Engineer: The binder covers the N-terminal strand and neighbouring helices of the Halolactibacillus mRNA interferase RelE/StbE. It is a nanobody, numbered sequentially rather than by an antibody scheme.

Target: MYDITFTRHSEKYFKKLKEKPLKKMYKLTLEKIQFNPYSGQQKRGDLSKVYSFDMRYQGVNYEIAYLIIEHPQSKIVVILAGTRENFYEQLKRLI

Starting binder: QVQLVESGGGLVQAGGSLRLSCAVSGRTIDDLYMGWFRQAPGKEREFVAGILPLLDLTYVADSAKGRFTISRDNAKNSVYLQMDSLKPEDTALYYCAAKDISNTGALSVLSGYAYWGQGTQVTVSS

In silico complex, binder last:
């Protein structure tokens, strides 16, 4: 199981969530990522260092973007989460 | 000033259960990463379980996975470690620990704990 960390941007996003079922979906997905971070989708092109995990909630697509760091200690850095609208553009600004 | 007081340790037979409690004063647990660590005689202190204020996300060490559950109660400002299916190798001094979430750019569940309790002894007889 990997250690998990959050950037300030992703931390702020999760702290402001209020809807309990959405929070539960994110929690379960983060647990999957902690167990096997390589089960996510590797992004392409200039974002190829980034992995993501897609989710669907109430007809809306959500995404978690993260980095996998193996050395010196295996960990995950969660960099962005949210709906897919403008997700790629937001991700490029954070990387 | 953050203070952590552990309780609930004791002597138990293998296969038994114990629930450890950590009462926190001086700060709300909503602002803290909370963790349990243990140290057996002659061994280094090791991480057991942690709970984050973000999503109440938990992390349990592989040695305790499936047997130990960490939880929190905001009304009592307390964190708990439910230990089931106890084994003699779980015998150790168990510490509650905490760290601030406000002072880092990256938050780790495994390290960087700044506040520590005095520990509560758990002894599992075979």
């Amino acid at each position: 199981m990997y250690d998990i960390t959050f950037t300030r941007h992703s931390e702020k996003y999760f702290k402001k969530l209020k809807e309990k079922p959405l929070k539960k979906m994110y929690k379960l997905t983060l647990e999957k990522i902690q167990f096997n971070p390589y089960s996510g989708q590797q992004k392409r092109g200039d974002l190829s260092k980034v992995y993501s995990f897609d989710m669907r909630y109430q007809g809306v697509n959500y995404e978690i973007a993260y980095l996998i760091i193996e050395h010196p200690q295996s960990k995950i850095v969660v960099i962005l989460a949210g709906t897919r609208e403008n997700f790629y553009e937001q991700l490029k600004r954070l990387i | 000033q953050v203070q952590l007081v552990e309780s609930g340790g004791g002597l138990v037979q293998a296969g038994g259960s114990l629930r450890l409690s950590c009462a926190v004063s001086g700060r709300t647990i909503d602002d803290l990463y909370m963790g349990w660590f243990r140290q057996a005689p002659g061994k280094e202190r090791e991480f057991v379980a942690g709970i984050l204020p973000l999503l109440d996300l938990t992390y349990v060490a592989d040695s305790a996975k499936g047997r130990f559950t960490i939880s929190r109660d905001n009304a009592k400002n307390s964190v708990y470690l439910q230990m089931d299916s106890l084994k003699p190798e779980d015998t150790a001094l168990y510490y509650c620990a905490a760290k601030d979430i406000s002072n880092t750019g990256a938050l780790s569940v495994l390290s960087g704990y700044a506040y520590w309790g005095q520990g509560t002894q758990v002894t599992v007889s075979s």

Analyst: The binder's CDR2 lays leucines against target Ile4, Phe6, Phe14, Tyr26 and Leu30, while CDR3 meets target Asp3. Every structure and outcome here is computed, not measured.

Engineer: How does predicted affinity change with the binder mutation Leu110→Tyr?

Analyst: It falls. Leu110 in CDR3 rests against target Asp3. The larger ring may not fit there, but the mutant cannot be placed reliably, so its contacts are unknown.

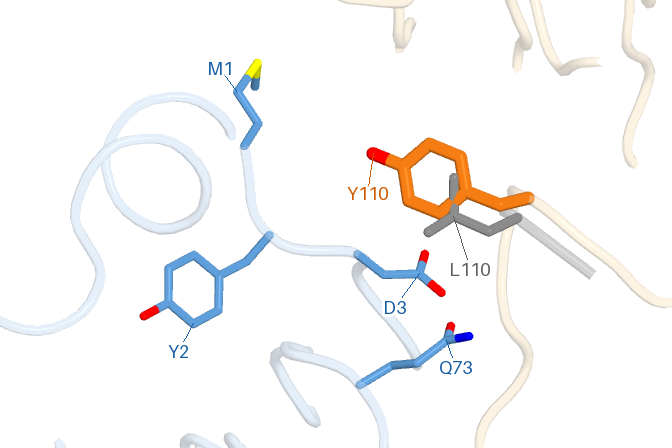
Leu110→Tyr, with the old side chain gray, the new one orange, and target Met1, Tyr2, Asp3 and Gln73 blue. These views use one predicted model apiece and draw its polar contacts as dashes; the discussion ignores those that don't recur across predictions.

Engineer: Does Gly105→Ser hurt or help?

Analyst: Neither, in the prediction. This CDR3 glycine grazes target Phe6, Thr7 and Arg8, and serine makes no lasting contact, so little seems at stake. The parent sequence stays.

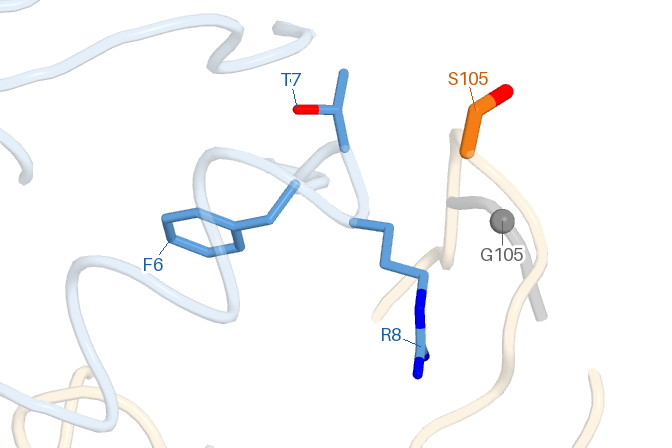
Gly105→Ser near target Phe6, Thr7 and Arg8.

Engineer: I only have budget for improvements. Does Leu54→Ser + Asp56→Tyr + Thr104→Tyr qualify?

Analyst: It doesn't; predicted binding drops sharply. Leu54 lies against target Phe6, Glu11 and Lys15, Asp56's backbone hydrogen-bonds to target Lys27, and Thr104 brushes target Arg8. The mutant has no dependable placement. Lost leucine packing may contribute, but the mutations cannot be separated.

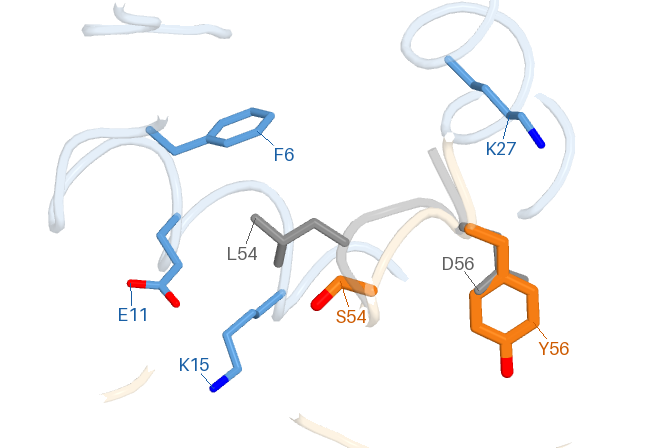
Leu54→Ser + Asp56→Tyr, laid onto the parent's pose, near target Phe6, Glu11, Lys15 and Lys27.

Engineer: If we make Leu57→Tyr + Tyr59→Phe + Thr104→Ile, do we lose affinity?

Analyst: Yes, predicted affinity falls. Leu57 sits against target Ile4 and Leu30, and Tyr59 against target Met1, while Thr104 is marginal. Tyrosine might crowd position 57, though the mutant's pose is too uncertain to tell.

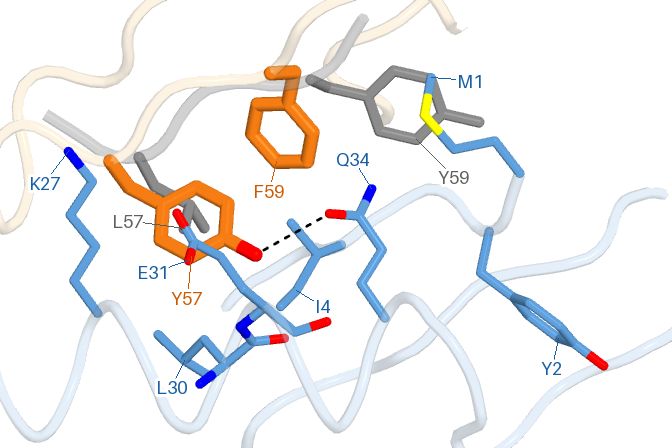
Leu57→Tyr + Tyr59→Phe near target Met1, Ile4 and Leu30.

Engineer: How would you classify Leu54→Ser + Leu57→Ile + Gly105→Tyr?

Analyst: Predicted binding is decreased. Two packing leucines change, and a ring replaces the glycine near the target's strand. With no trustworthy pose, the cause stays open.

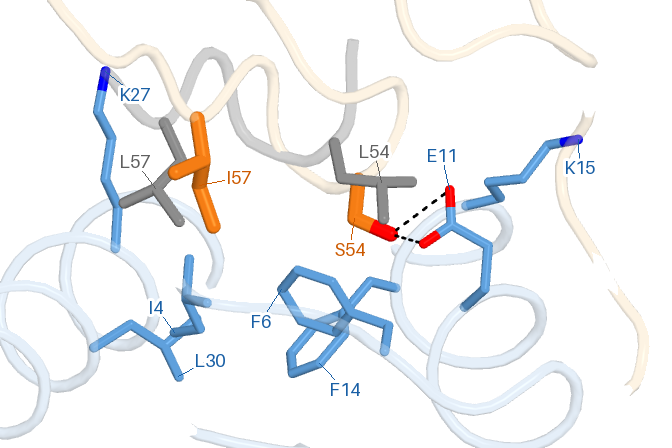
Leu54→Ser + Leu57→Ile near target Ile4, Phe6, Phe14 and Leu30.

Engineer: Does Leu54→Ser + Gly105→Ile + Leu110→Arg impair binding?

Analyst: Yes, modelled binding is impaired. The leucines touching target Phe6 and Asp3 both turn polar, and position 105 gains bulk. No clear arrangement emerges to show which matters.

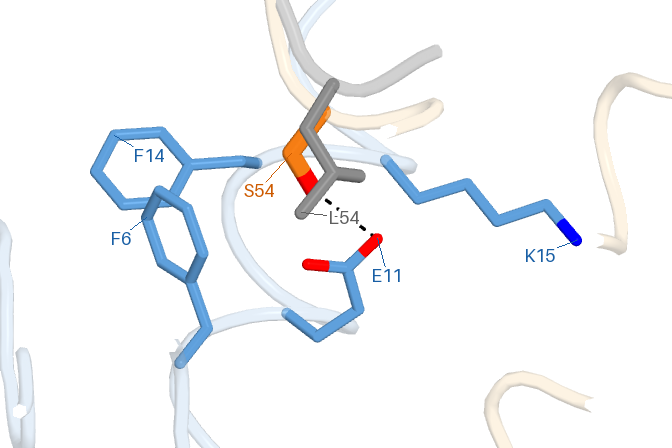
Leu54→Ser near target Phe6, Glu11, Phe14 and Lys15.

Engineer: What happens to affinity with Leu52→Met?

Analyst: Predicted affinity rises. Leu52 in CDR2 only skims target Phe6, whereas methionine packs against it, probably because its longer, flexible chain reaches the ring. Binder Thr58 also gains a backbone hydrogen bond to target Gln34. Met52 joins the parent sequence.

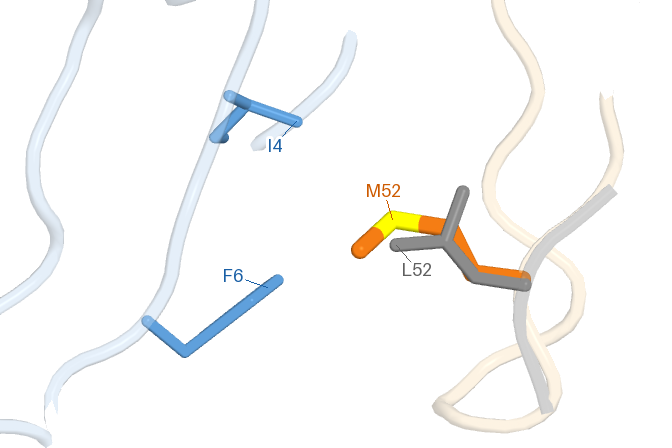
Leu52→Met near target Ile4 and Phe6.

Engineer: Does Leu57→Ile alone help or hurt?

Analyst: It hurts predicted binding. Leu57 now touches target Ile4, Phe6, Leu30 and Gln34. Isoleucine keeps only Ile4 and Leu30, and binder Tyr59 loses target Tyr2. Branching nearer the backbone seems to fit this surface less well.

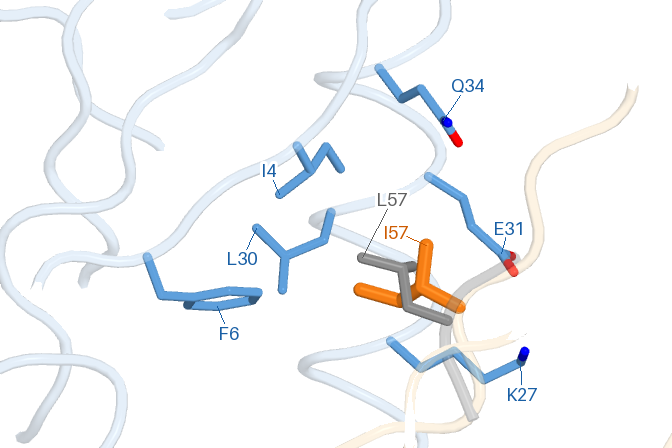
Leu57→Ile near target Ile4, Phe6, Leu30 and Gln34.

Engineer: Does Pro53→Thr earn a place in the budget?

Analyst: It doesn't; predicted binding goes down. Pro53 has no consistent target contact and the mutant's pose is uncertain, so contacts don't explain this. Proline's rigidity may hold CDR2 in shape.

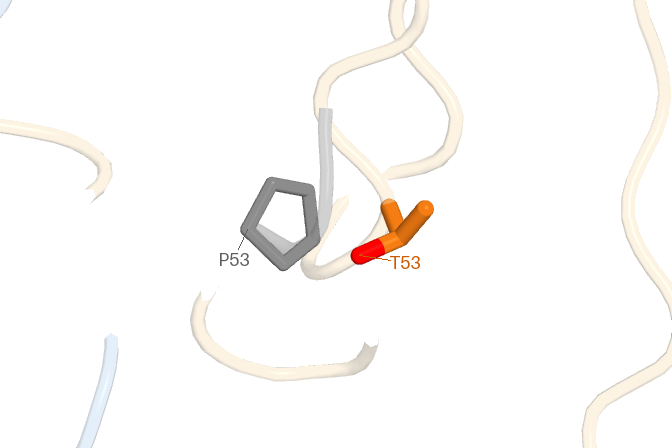
Pro53→Thr, with no target residue near enough to draw.

Engineer: Do we lose affinity with Leu57→Phe?

Analyst: Yes, computed affinity falls. The ring keeps target Ile4, Leu30 and Gln34 but trades Phe6 for Glu31. Binder Thr58 loses its bond to Gln34, and binder Ile101 leaves target Lys15. The extra bulk may shift the binder.

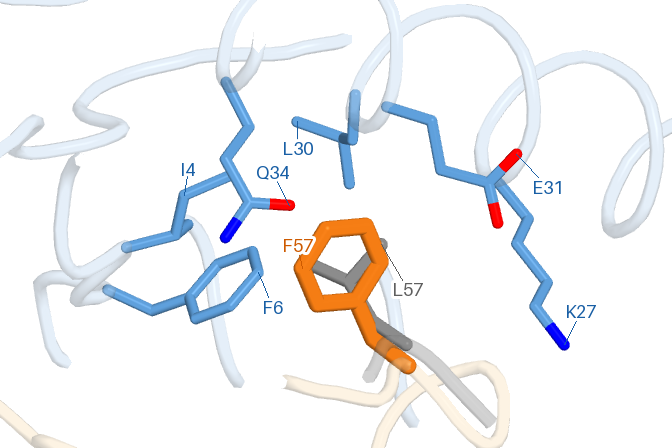
Leu57→Phe near target Ile4, Phe6, Leu30, Glu31 and Gln34.

Engineer: Classify the effect of Tyr59→Trp + Ala106→Lys + Leu110→Arg.

Analyst: Decreased binding is predicted. Position 59 moves from target Met1, Tyr2 and Asp3 to Ile4 and Gln34. Lys106 loses alanine's faint contacts, while Arg110 still touches Asp3 without a salt bridge. Binder Leu57, Thr58 and Ile101 lose target Phe6, Gln34 and Lys15, respectively. No single mutation can take the blame.

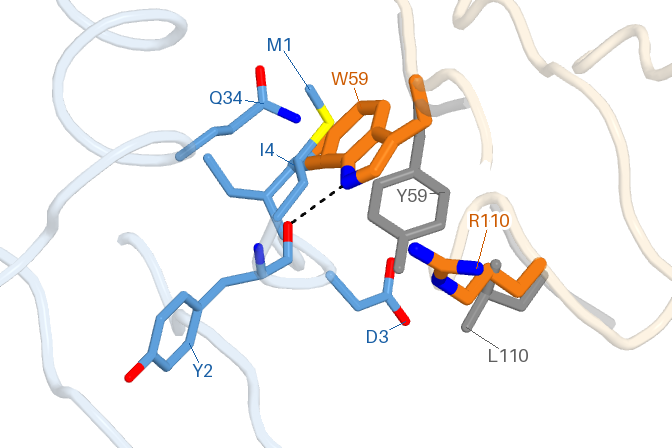
Tyr59→Trp + Leu110→Arg near target Met1, Tyr2, Asp3, Ile4 and Gln34.

Engineer: Does Leu54→Ser by itself impair binding?

Analyst: Yes, in the prediction. Leucine covers target Phe6, Glu11, Phe14 and Lys15. Serine keeps Phe14 and hydrogen-bonds to Glu11 and, through its backbone, target Lys23. Binder Asp31 gains a salt bridge to Lys15 and binder Leu107 a backbone bond to Phe6, while binder Leu55 stops packing against target Lys27. The new polar contacts apparently cannot replace the lost packing.

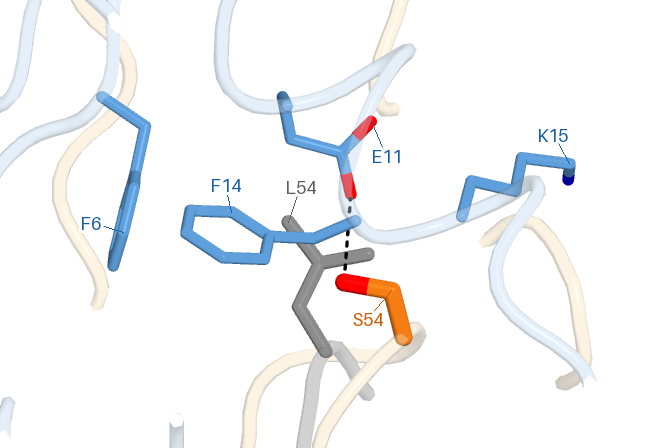
Leu54→Ser beside target Phe6, Glu11, Phe14 and Lys15.

Engineer: Describe the change with Asp100→Gly.

Analyst: Predicted affinity rises. Neither residue holds a target contact, so contacts offer no explanation. Removing a charge or loosening CDR3 might help. Gly100 joins Met52 in the parent sequence.

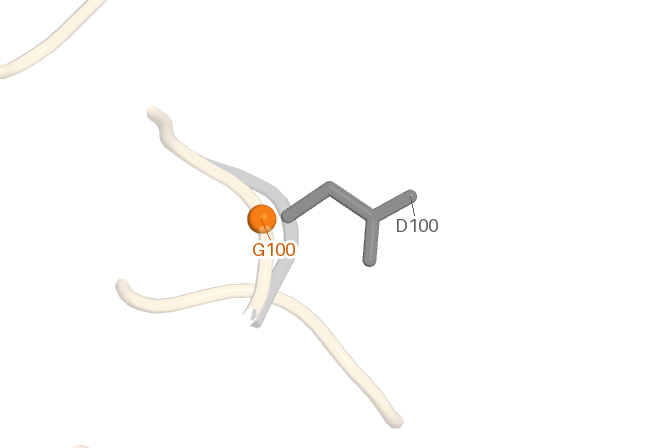
Asp100→Gly, with no target residue near enough to draw.

Engineer: Does Leu55→Glu + Leu57→Ile + Ser108→His hurt or help?

Analyst: It hurts predicted binding badly. Leu55 nestles among target Phe14, Lys23, Tyr26 and Lys27, and Ser108 hydrogen-bonds to target Asp3. The mutant finds no convincing pose. Burying glutamate could be costly, but Ile57 is already unfavourable alone, and histidine may contribute.

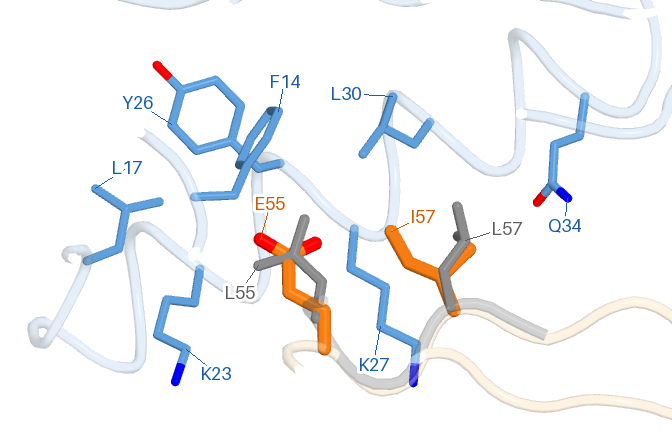
Leu55→Glu + Leu57→Ile, laid onto the parent's pose, near target Phe14, Tyr26, Lys27 and Leu30.

Engineer: Does Leu32→Phe + Ile101→Ala + Thr104→Arg qualify for the budget?

Analyst: It qualifies; predicted binding goes up greatly. Position 32 in CDR1 stays off the target. Ala101 gives up isoleucine's contact with target Lys15 and grazes Glu11. Arg104, unlike threonine, packs against target Arg8, despite their like charges.

Binder Ala106 now touches target Asp3, and the backbones of binder Leu107 and Leu55 bond to target Asp3 and Lys27. Hydrogen bonds from binder Tyr59, Asn103 and Ala106 to target Met1, Arg8 and Phe6 disappear. CDR3 may settle differently, but no mutation is isolated. All three enter the parent sequence.

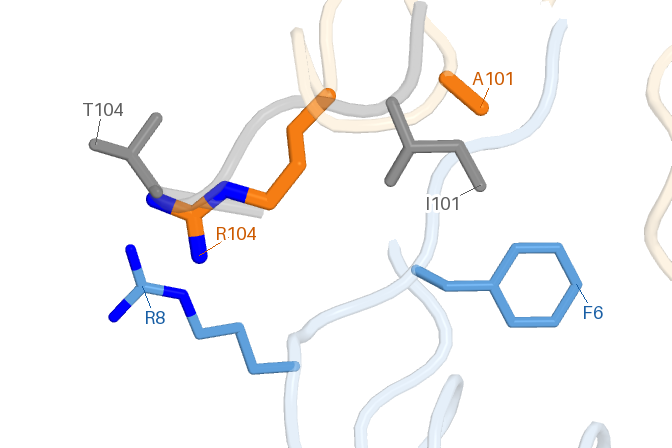
Ile101→Ala + Thr104→Arg, with the old binder laid onto the new pose, near target Phe6 and Arg8.

Engineer: If we make Tyr59→Asn, do we lose affinity?

Analyst: No, predicted affinity is kept. Tyrosine spans target Met1, Tyr2 and Asp3; asparagine keeps Met1 and hydrogen-bonds to Asp3. Binder Leu57 gains target Ile4, and binder Asp62 bonds to Met1's backbone, perhaps offsetting the lost ring. The parent sequence retains tyrosine.

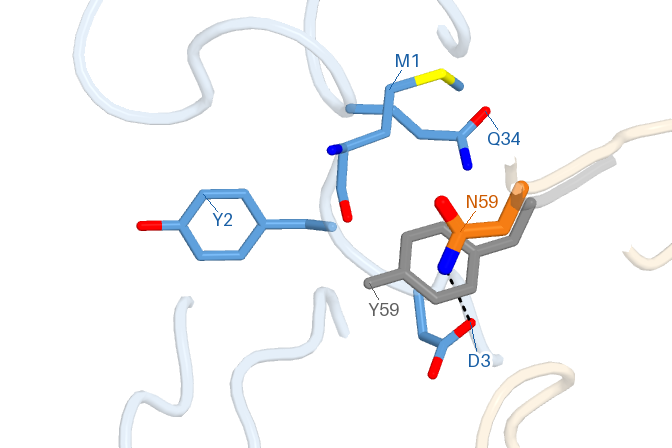
Tyr59→Asn near target Met1, Tyr2, Asp3 and Gln34.

Engineer: Is binding increased, decreased or unchanged with Leu107→Glu?

Analyst: Greatly decreased, as modelled. Leu107's backbone bonds to target Asp3, and a nearby carboxylate could repel that aspartate. The mutant has no reliable pose to confirm this.

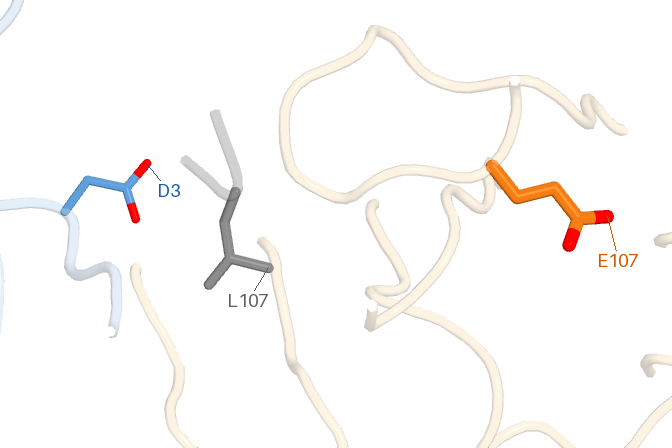
Leu107→Glu, laid onto the parent's pose, near target Asp3.

Engineer: Does Leu55→Pro impair binding?

Analyst: Yes, predicted binding is severely impaired. Leu55 contacts target Phe14, Lys23, Tyr26 and Lys27, with a backbone bond to Lys27. Proline probably fills that space poorly and distorts the loop, though the mutant's placement is unresolved.

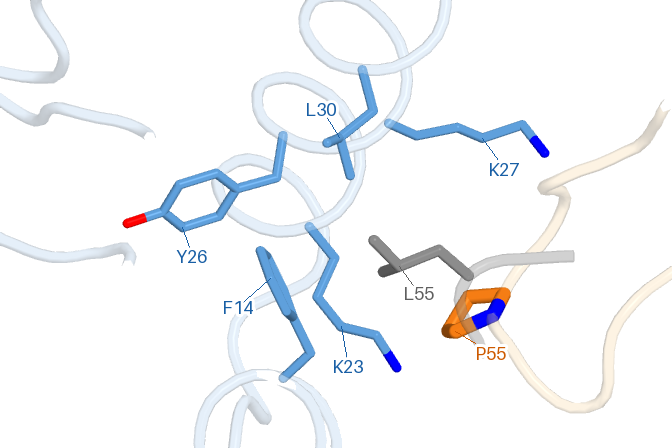
Leu55→Pro, laid onto the parent's pose, near target Phe14, Lys23, Tyr26 and Lys27.

Engineer: Which design is best overall?

Analyst: The one carrying Leu32→Phe + Leu52→Met + Asp100→Gly + Ile101→Ala + Thr104→Arg. It is predicted to bind far better than the start, with a confidently modelled interface.

Final binder: QVQLVESGGGLVQAGGSLRLSCAVSGRTIDDFYMGWFRQAPGKEREFVAGIMPLLDLTYVADSAKGRFTISRDNAKNSVYLQMDSLKPEDTALYYCAAKGASNRGALSVLSGYAYWGQGTQVTVSS

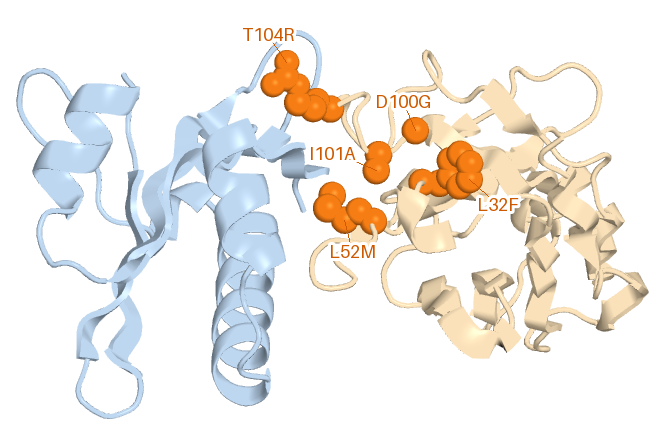
The final complex, with the target pale blue, the binder pale orange and the changed side chains as orange spheres.

Engineer: What does this target want from a binder?

Analyst: The predictions favour a closely fitted hydrophobic CDR2: Met52 against target Ile4 and Phe6, and leucines at 54, 55 and 57 covering target Phe6, Phe14, Tyr26 and Leu30, with Pro53 retained. Binder position 59 accepts tyrosine or asparagine. In CDR3, they favour Ala106, Leu107 and Ser108 around target Asp3, glycine at 100, and Ala101 and Arg104 as a set with CDR1's Phe32.

They disfavour serine at 54, proline at 55, isoleucine or phenylalanine at 57, glutamate at 107 and tyrosine at 110. On this surface, side-chain shape appears to matter alongside hydrophobicity.